Side-chain preferences of a minibinder against a Shimia Hint domain protein

The target was the Hedgehog/Intein (Hint) domain-containing protein from Shimia.

Target sequence: MFGWTHPQGFSGEYSGAEPRLHDPVLLGAGAGLVEGTLVATKNGWIPVEDVRIGTRLLTFDGGLQKVKSIVRNEIWSGTGPCPETLWPLLVEAGTIGNGEDLVLMPHQGVLIESDEISDQWGDPFAVIPATSLEILEGVERGEPEGTVEVFLPVFAEDQMVYADHGALLFCQAQWGVSAGIVPRQGASSNYNMLPRFVAEKLLASTFSADDIDYDVA

Starting binder sequence: MEEEFENLVENAEMKSLKEYHELFEALKRLYESILAMGLPEEELRKAQKFFMRAAKRGWKKLMAQ

A model of the two together, with the target as the first chain:
């Protein structure tokens, strides 16, 4: 039995404005890239905060895709202790194919390739939550030093955007409409994120293969 | 058909994001031409796998510069 007692005995469990920080739209797998994240254009890398409507970004299974709109959200104000659920991850360059250090919100969807997935489902690509990367050497999670802002380049459909010289990061469409030609079990164009537990098992096997030879069968 | 995708990657000059985009478009055109051949579904799934792996290999080639 939960030992908490309500003053009136009836539910009045609203404690204030805290649910907005946990809004699925703001904390979803594809709800925005951390300020400073470099994204690929045909002319080079630019910070995500410099993306404009009409900018064309390089995507994994759609090539160059045109940004229709941009959503900016302040995830953390920098005031007081930051809730641990919002602590970003720092992914050291080289850890997941990224050529630069990469900062990820914990729920950020990251696309990986693994032969283990291909053997089981015929599709070698999976989306995993960034928090699952904590099992890898080179990944740290810690309280932010200040404000945390994210910028979401919004496309006509869900996209995997090249970021920080090699990572593939999920950017959700406004309505969750998927695009591209990425194979799936059942041909869904929505990116389905693996549960953290499954993702950690996959990373453990994938990381071992990459330690010896990037394409070891 | 795998050889055809891999040849595009192998022959591509890969020094910039522009060249990666050009490779991607070439791989996509090859994939689309295969779709038009009317092959069994199993062969089309193989073609899609080869396309996406080739795109990833092209990216790895770019990053190795």
């Amino acid at each position: 039995m939960f030992g908490w007692t309500h003053p009136q005995g009836f539910s009045g469990e609203y404690s204030g404005a805290e649910p907005r920080l946990h809004d699925p739209v703001l904390l979803g797998a594809g709800a925005g890239l951390v300020e400073g994240t470099l994204v690929a254009t045909k002319n080079g890398w630019i910070p995500v905060e410099d993306v404009r409507i009409g900018t064309r970004l390089l995507t994994f299974d759609g090539g160059l895709q045109k940004v229709k709109s941009i959503v900016r959200n302040e995830i953390w104000s920098g005031t007081g202790p930051c809730p641990e659920t919002l602590w970003p991850l720092l992914v050291e360059a080289g850890t997941i194919g990224n050529g630069e250090d990469l900062v990820l919100m914990p729920h950020q969807g990251v696309l990986i390739e693994s032969d283990e997935i291909s053997d089981q489902w015929g599709d070698p690509f999976a989306v995993i939550p960034a928090t699952s990367l904590e099992i890898l050497e080179g990944v740290e999670r810690g309280e932010p030093e200040g404000t945390v802002e994210v910028f979401l380049p919004v496309f006509a459909e869900d996209q995997m955007v090249y970021a920080d010289h090699g990572a593939l990061l999920f950017c959700q469409a406004q309505w969750g409409v998927s695009a591209g030609i990425v194979p799936r079990q059942g041909a869904s164009s929505n990116y389905n994120m693996l549960p953290r537990f499954v993702a950690e098992k996959l990373l453990a096997s994938t990381f071992s293969a990459d330690d010896i030879d990037y394409d070891v069968a | 058909m795998e050889e055809e995708f891999e040849n595009l990657v192998e022959n591509a000059e890969m020094k910039s994001l522009k060249e990666y985009h050009e490779l991607f478009e070439a791989l996509k055109r090859l994939y689309e031409s295969i779709l038009a051949m009317g092959l069994p579904e199993e062969e089309l799934r193989k073609a899609q796998k080869f396309f996406m792996r080739a795109a990833k290999r092209g990216w790895k080639k770019l990053m190795a510069q």

However plausible they look, the structures and binding effects described here were all computed, and none was measured.

Step 1. K60F put an aromatic ring in place of a lysine on the binder's third helix that only grazed the target's Glu113. The mutation was predicted to be harmless but brought no gain, so the starting design remained the parent. The variant could not be placed reliably on the target, which left the ring's contacts unknown. The lysine's marginal contact had probably contributed little.

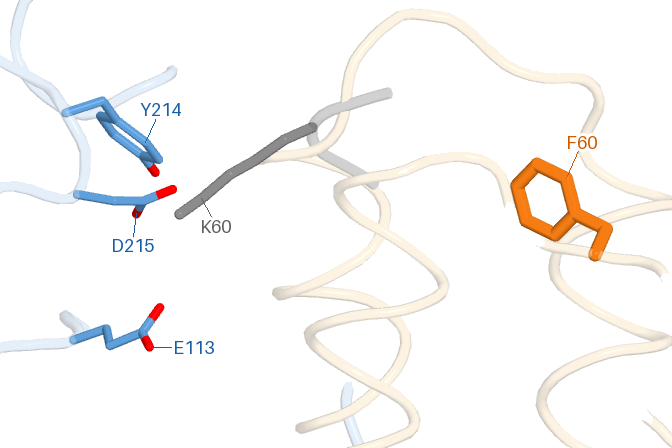
K60F laid onto the parent's pose, with the old side chain in gray, the new one in orange, and target residues Glu113, Tyr214 and Asp215 in blue. Each close-up shows one of several predicted models, with close polar atoms joined by dashes; the discussion ignores those that don't recur across predictions.

Step 2. R57F changed another basic residue on the third helix, one that had no lasting contact with the target. This too was predicted to be neutral, and the parent was kept. Phe57 found no steady partner either, suggesting that the position lay outside the working interface.

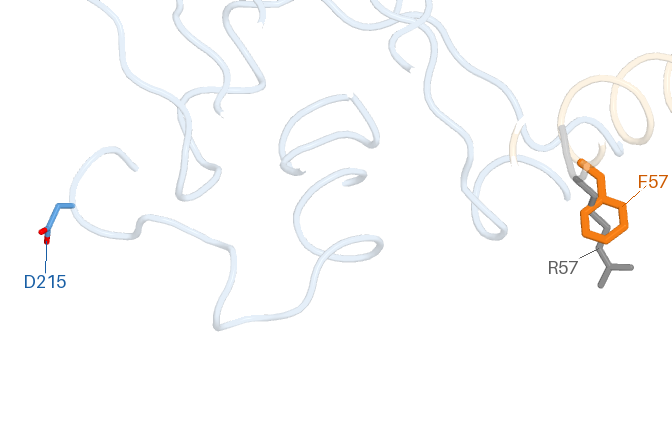
R57F, shown with the target's Asp215.

Step 3. R57G removed the side chain of the same unengaged arginine altogether. The change was predicted to be harmful and was dropped. No dependable bound structure emerged, and lost contacts could not explain the result. Since phenylalanine had been tolerated here, the likelier cause was glycine's flexibility, which can destabilize a helix even at a position that does not touch the target.

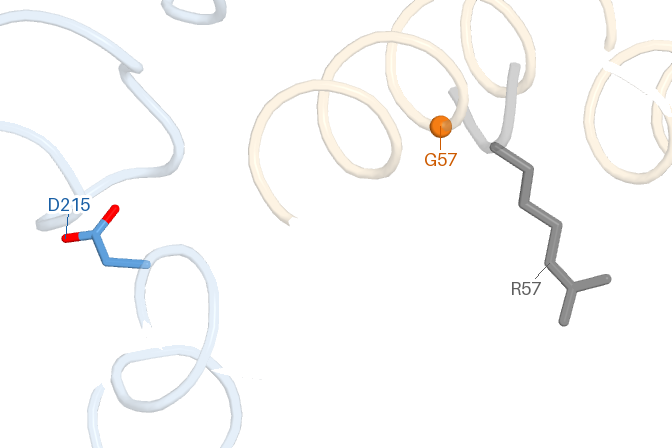
R57G, shown with the target's Asp215.

Step 4. L17Y altered the binder's second helix, where Leu17 rested against the target's Ala40, Lys42, Gly44 and Trp45. Tyrosine was predicted to be harmful, so leucine stayed. The variant's position on the target was uncertain. The surface formed by alanine, glycine, tryptophan and the hydrocarbon stem of a lysine can be largely nonpolar, and it may have offered the tyrosine hydroxyl neither room nor a hydrogen-bond partner.

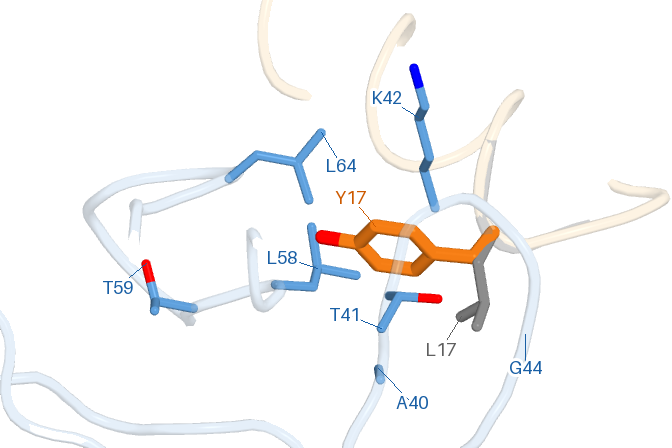
L17Y laid onto the parent's pose, among target residues Ala40, Thr41, Lys42, Gly44, Leu58, Thr59 and Leu64.

Step 5. F24N swapped a small polar amide for the second-helix ring that lay across the target's Asp61, Gly62 and Gly63. The prediction was that this would be harmful, and Phe24 was retained. Modelling gave no trustworthy placement for the variant. Glycines leave a loop's backbone exposed as a fairly flat surface that an aromatic ring can cover, and asparagine was probably too short and polar to do the same.

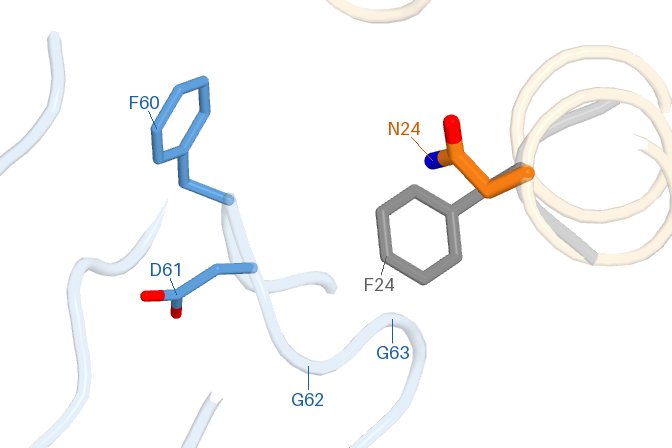
F24N laid onto the parent's pose, beside target residues Phe60, Asp61, Gly62 and Gly63.

Step 6. L17F returned to the binder leucine that touched the target's Ala40, Lys42, Gly44 and Trp45. Phenylalanine was predicted to be helpful, and this variant became the parent. Phe17 kept those neighbors and also reached the target's Thr41 and Leu58, while elsewhere the binder's Arg53 gained a contact with the target's Phe125. The ring seemed to fill the site more completely. Tyrosine differs from phenylalanine only by its hydroxyl, so the comparison with step 4 pointed to that group as the problem there.

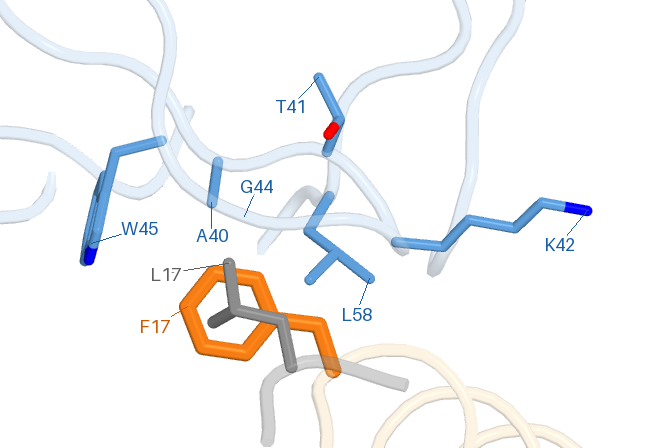
L17F, with target residues Ala40, Thr41, Lys42, Gly44, Trp45 and Leu58.

Step 7. Y20W enlarged a second-helix tyrosine that sat against the target's Leu58 and Tyr162 and was hydrogen-bonded to the latter. It was predicted to be severely harmful, and the parent was unchanged. With no reliable model of the complex, the cause could only be inferred. Tryptophan removed the hydroxyl and introduced a wider double ring, which may not have fitted the space that held tyrosine.

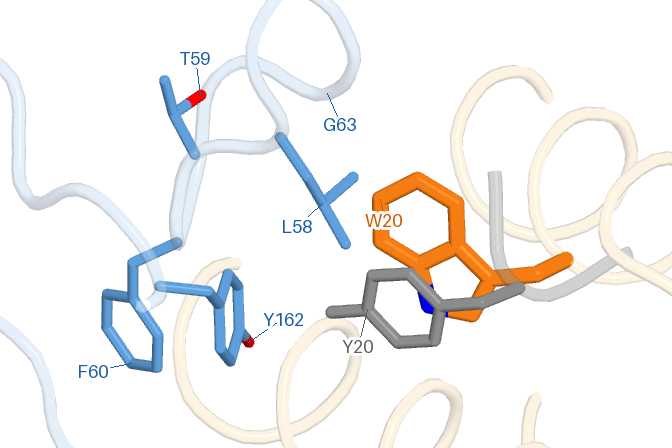
Y20W, with target residues Leu58, Thr59, Phe60, Gly63 and Tyr162.

Step 8. H21Y changed the next binder residue, a histidine that touched the target's Gly63 and Leu64 in this parent. Tyrosine came out as strongly harmful in the prediction and was not carried forward. Its contacts could not be assigned with any certainty. One plausible reading was that the second helix ran too close to the target here to accommodate a longer, rigid side chain.

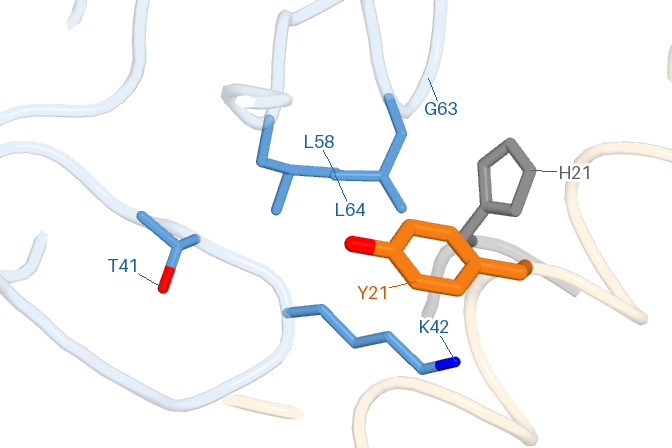
H21Y, with target residues Thr41, Lys42, Leu58, Gly63 and Leu64.

Step 9. W59F reduced the size of a third-helix aromatic residue that contacted the target's Trp45, Leu58 and Tyr162. The mutation was predicted to be very helpful, making L17F/W59F the new parent. Phe59 touched the same target residues, while the binder's Tyr20 lost both its hydrogen bond and its packing with the target's Tyr162, so the contacts did not explain the gain. Perhaps the smaller, wholly nonpolar ring settled more easily into this hydrophobic patch. The result also suggested that the hydrogen bond was dispensable, making bulk the likelier trouble with Y20W.

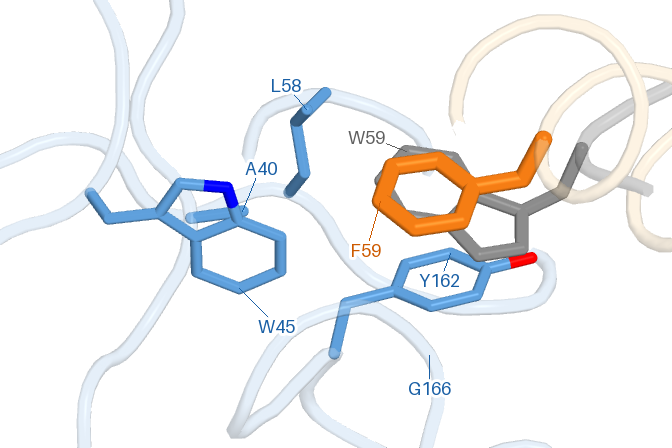
W59F, with target residues Ala40, Trp45, Leu58, Tyr162 and Gly166.

Step 10. F24A cut the binder ring covering the target's Asp61, Gly62 and Gly63 down to a methyl group. Predicted to be highly harmful, it was discarded. The variant had no well-defined bound arrangement. Alanine favors helices, so a weakened helix was an unlikely explanation. Taken together with F24N, the outcome suggested that this loop needed the broad cover the ring supplied.

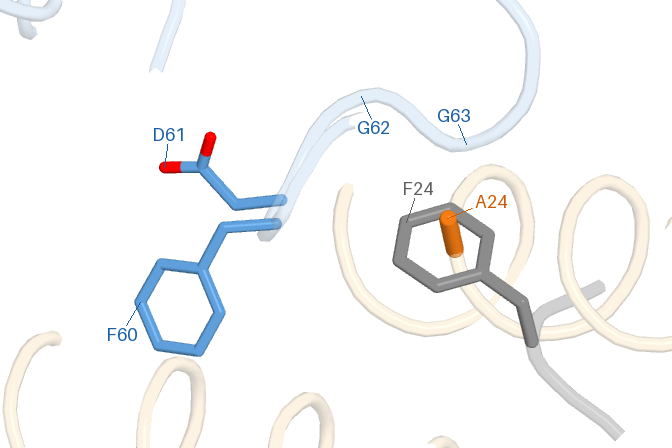
F24A, with target residues Phe60, Asp61, Gly62 and Gly63.

Step 11. M52R introduced a positive charge on the third helix, where methionine lay against the target's Phe60, Asp61 and Phe125. Arginine was predicted to be helpful, and the parent became L17F/M52R/W59F. Arg52 preserved that packing and added salt bridges to the target's Asp61 and Asp123, plus a hydrogen bond to the backbone of its Asn190. The site mixed aromatic and acidic residues, and arginine apparently served both, with its hydrocarbon stem standing in for methionine and its charged tip pairing with the carboxylates.

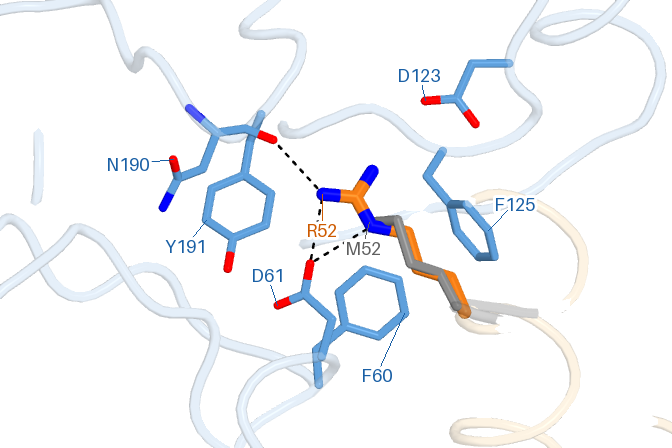
M52R, with target residues Phe60, Asp61, Asp123, Phe125, Asn190 and Tyr191.

Step 12. F17G stripped away the binder side chain that now nestled among the target's Ala40, Lys42, Gly44, Trp45 and Leu58. The predicted effect was very harmful, and Phe17 stayed. No convincing pose was obtained for the variant. Glycine probably left the hydrophobic site empty and may also have loosened the second helix, effects that this mutation could not separate.

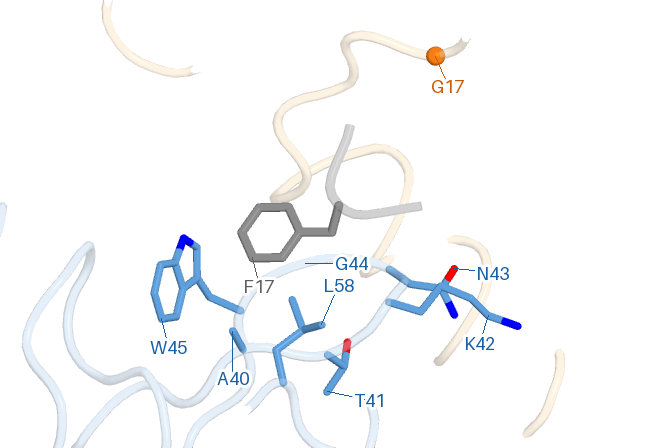
F17G laid onto the parent's pose, among target residues Ala40, Thr41, Lys42, Asn43, Gly44, Trp45 and Leu58.

Step 13. K46E reversed the charge of a lysine early in the third helix that made no persistent contact with the target. It was predicted to be harmless, with no advantage over the parent, and was not adopted. Glu46 merely brushed the target's Gly122. Charge seemed to matter little at this edge of the interface, where neither side chain had a salt-bridge partner on the target.

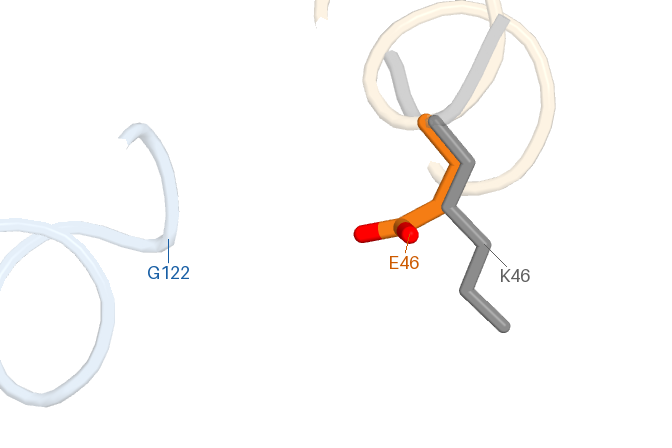
K46E, shown with the target's Gly122.

Step 14. F17L restored the starting residue in place of the ring that touched the target's Ala40, Lys42, Gly44, Trp45 and Leu58. The reversal was predicted to make little difference, so the parent kept phenylalanine. Leu17 contacted the target's Thr41, Lys42, Gly44, Trp45 and Leu58. The advantage of phenylalanine in step 6 therefore appeared to depend on the rest of the binder. With M52R/W59F present, leucine also reached Leu58, which may have closed the gap, although neither mutation could be singled out as the cause.

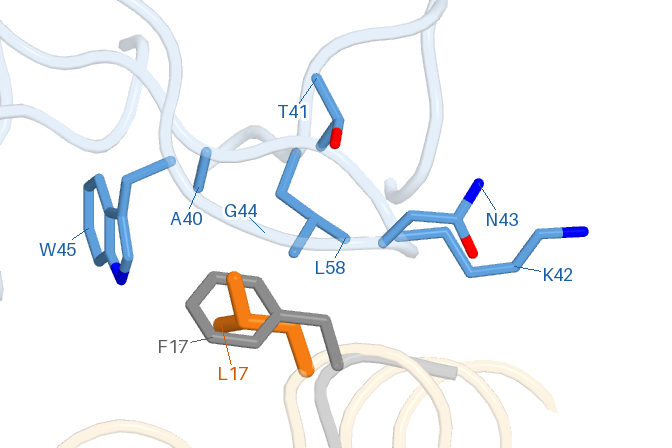
F17L, with target residues Ala40, Thr41, Lys42, Asn43, Gly44, Trp45 and Leu58.

Step 15. R52H replaced the binder arginine that lay along the target's Phe60, Asp61 and Phe125, formed salt bridges with Asp61 and Asp123, and hydrogen-bonded to the Asn190 backbone. Histidine was predicted to be harmful, and arginine was retained. His52 still touched Phe60 and Phe125 and made a hydrogen bond to Asp123, but the salt bridges and the contacts with Asp61 and Asn190 were gone. A shorter, mostly uncharged side chain presumably could not serve this acidic site as well.

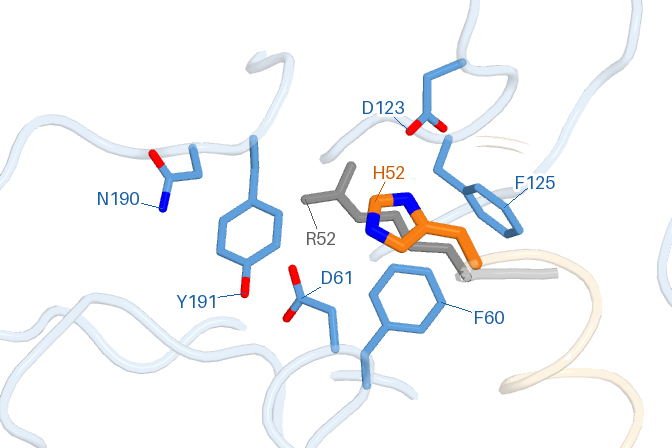
R52H, with target residues Phe60, Asp61, Asp123, Phe125, Asn190 and Tyr191.

Step 16. H21L put an aliphatic side chain where the binder's histidine rested on the target's Leu64. The exchange was predicted to be harmless without being an improvement, and the parent stood. Leu21 touched the target's Lys42 as well as Leu64, and the binder's Arg52 picked up a contact with the target's Tyr191, but these additions brought no evident benefit. Set beside H21Y, this suggested that size mattered more at position 21 than histidine's polar character.

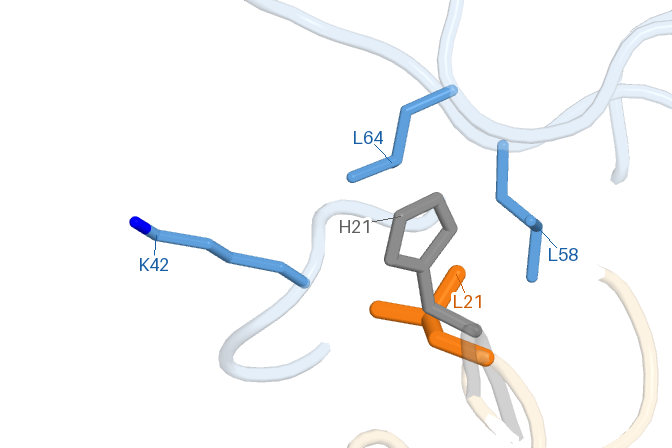
H21L, with target residues Lys42, Leu58 and Leu64.

The best design overall was L17F/M52R/W59F, which was predicted to bind far better than the starting design and had a confidently modelled interface.

Final binder sequence: MEEEFENLVENAEMKSFKEYHELFEALKRLYESILAMGLPEEELRKAQKFFRRAAKRGFKKLMAQ

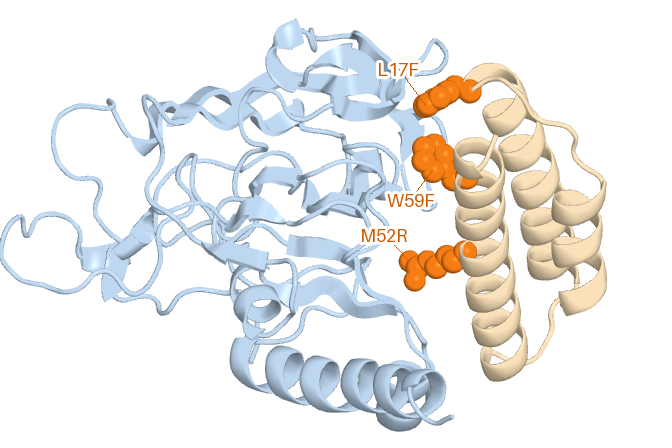
The whole final complex, with the target in pale blue, the binder in pale orange, and the side chains of L17F/M52R/W59F as orange spheres.

On the binder's second helix, the predictions favored well-fitted packing at positions 17, 20, 21 and 24. Position 17 needed a substantial nonpolar side chain against the target's Trp45, Leu58 and the loop around Lys42, with phenylalanine ahead of leucine at first and about level with it in the final background. Tyrosine was much preferred to tryptophan at position 20, next to the target's Leu58. Position 21 accepted a medium-sized residue, histidine or leucine, beside the target's Leu64, and position 24 did best with phenylalanine over the loop from Asp61 to Gly63.

On the third helix, the predictions favored phenylalanine over tryptophan at position 59, against the target's Trp45, Leu58 and Tyr162. At position 52 they favored arginine, which had the length and charge to engage the target's Asp61 and Asp123 while lying along Phe60 and Phe125. In the final model, the binder's Arg53 also formed salt bridges with the target's Glu113 and Asp115, and its Lys56 with Glu113, although neither position was varied. The choices predicted to be worth avoiding were tyrosine at 17 or 21, tryptophan at 20, small residues at 24, histidine in place of arginine at 52, and glycine at helical positions 17 and 57.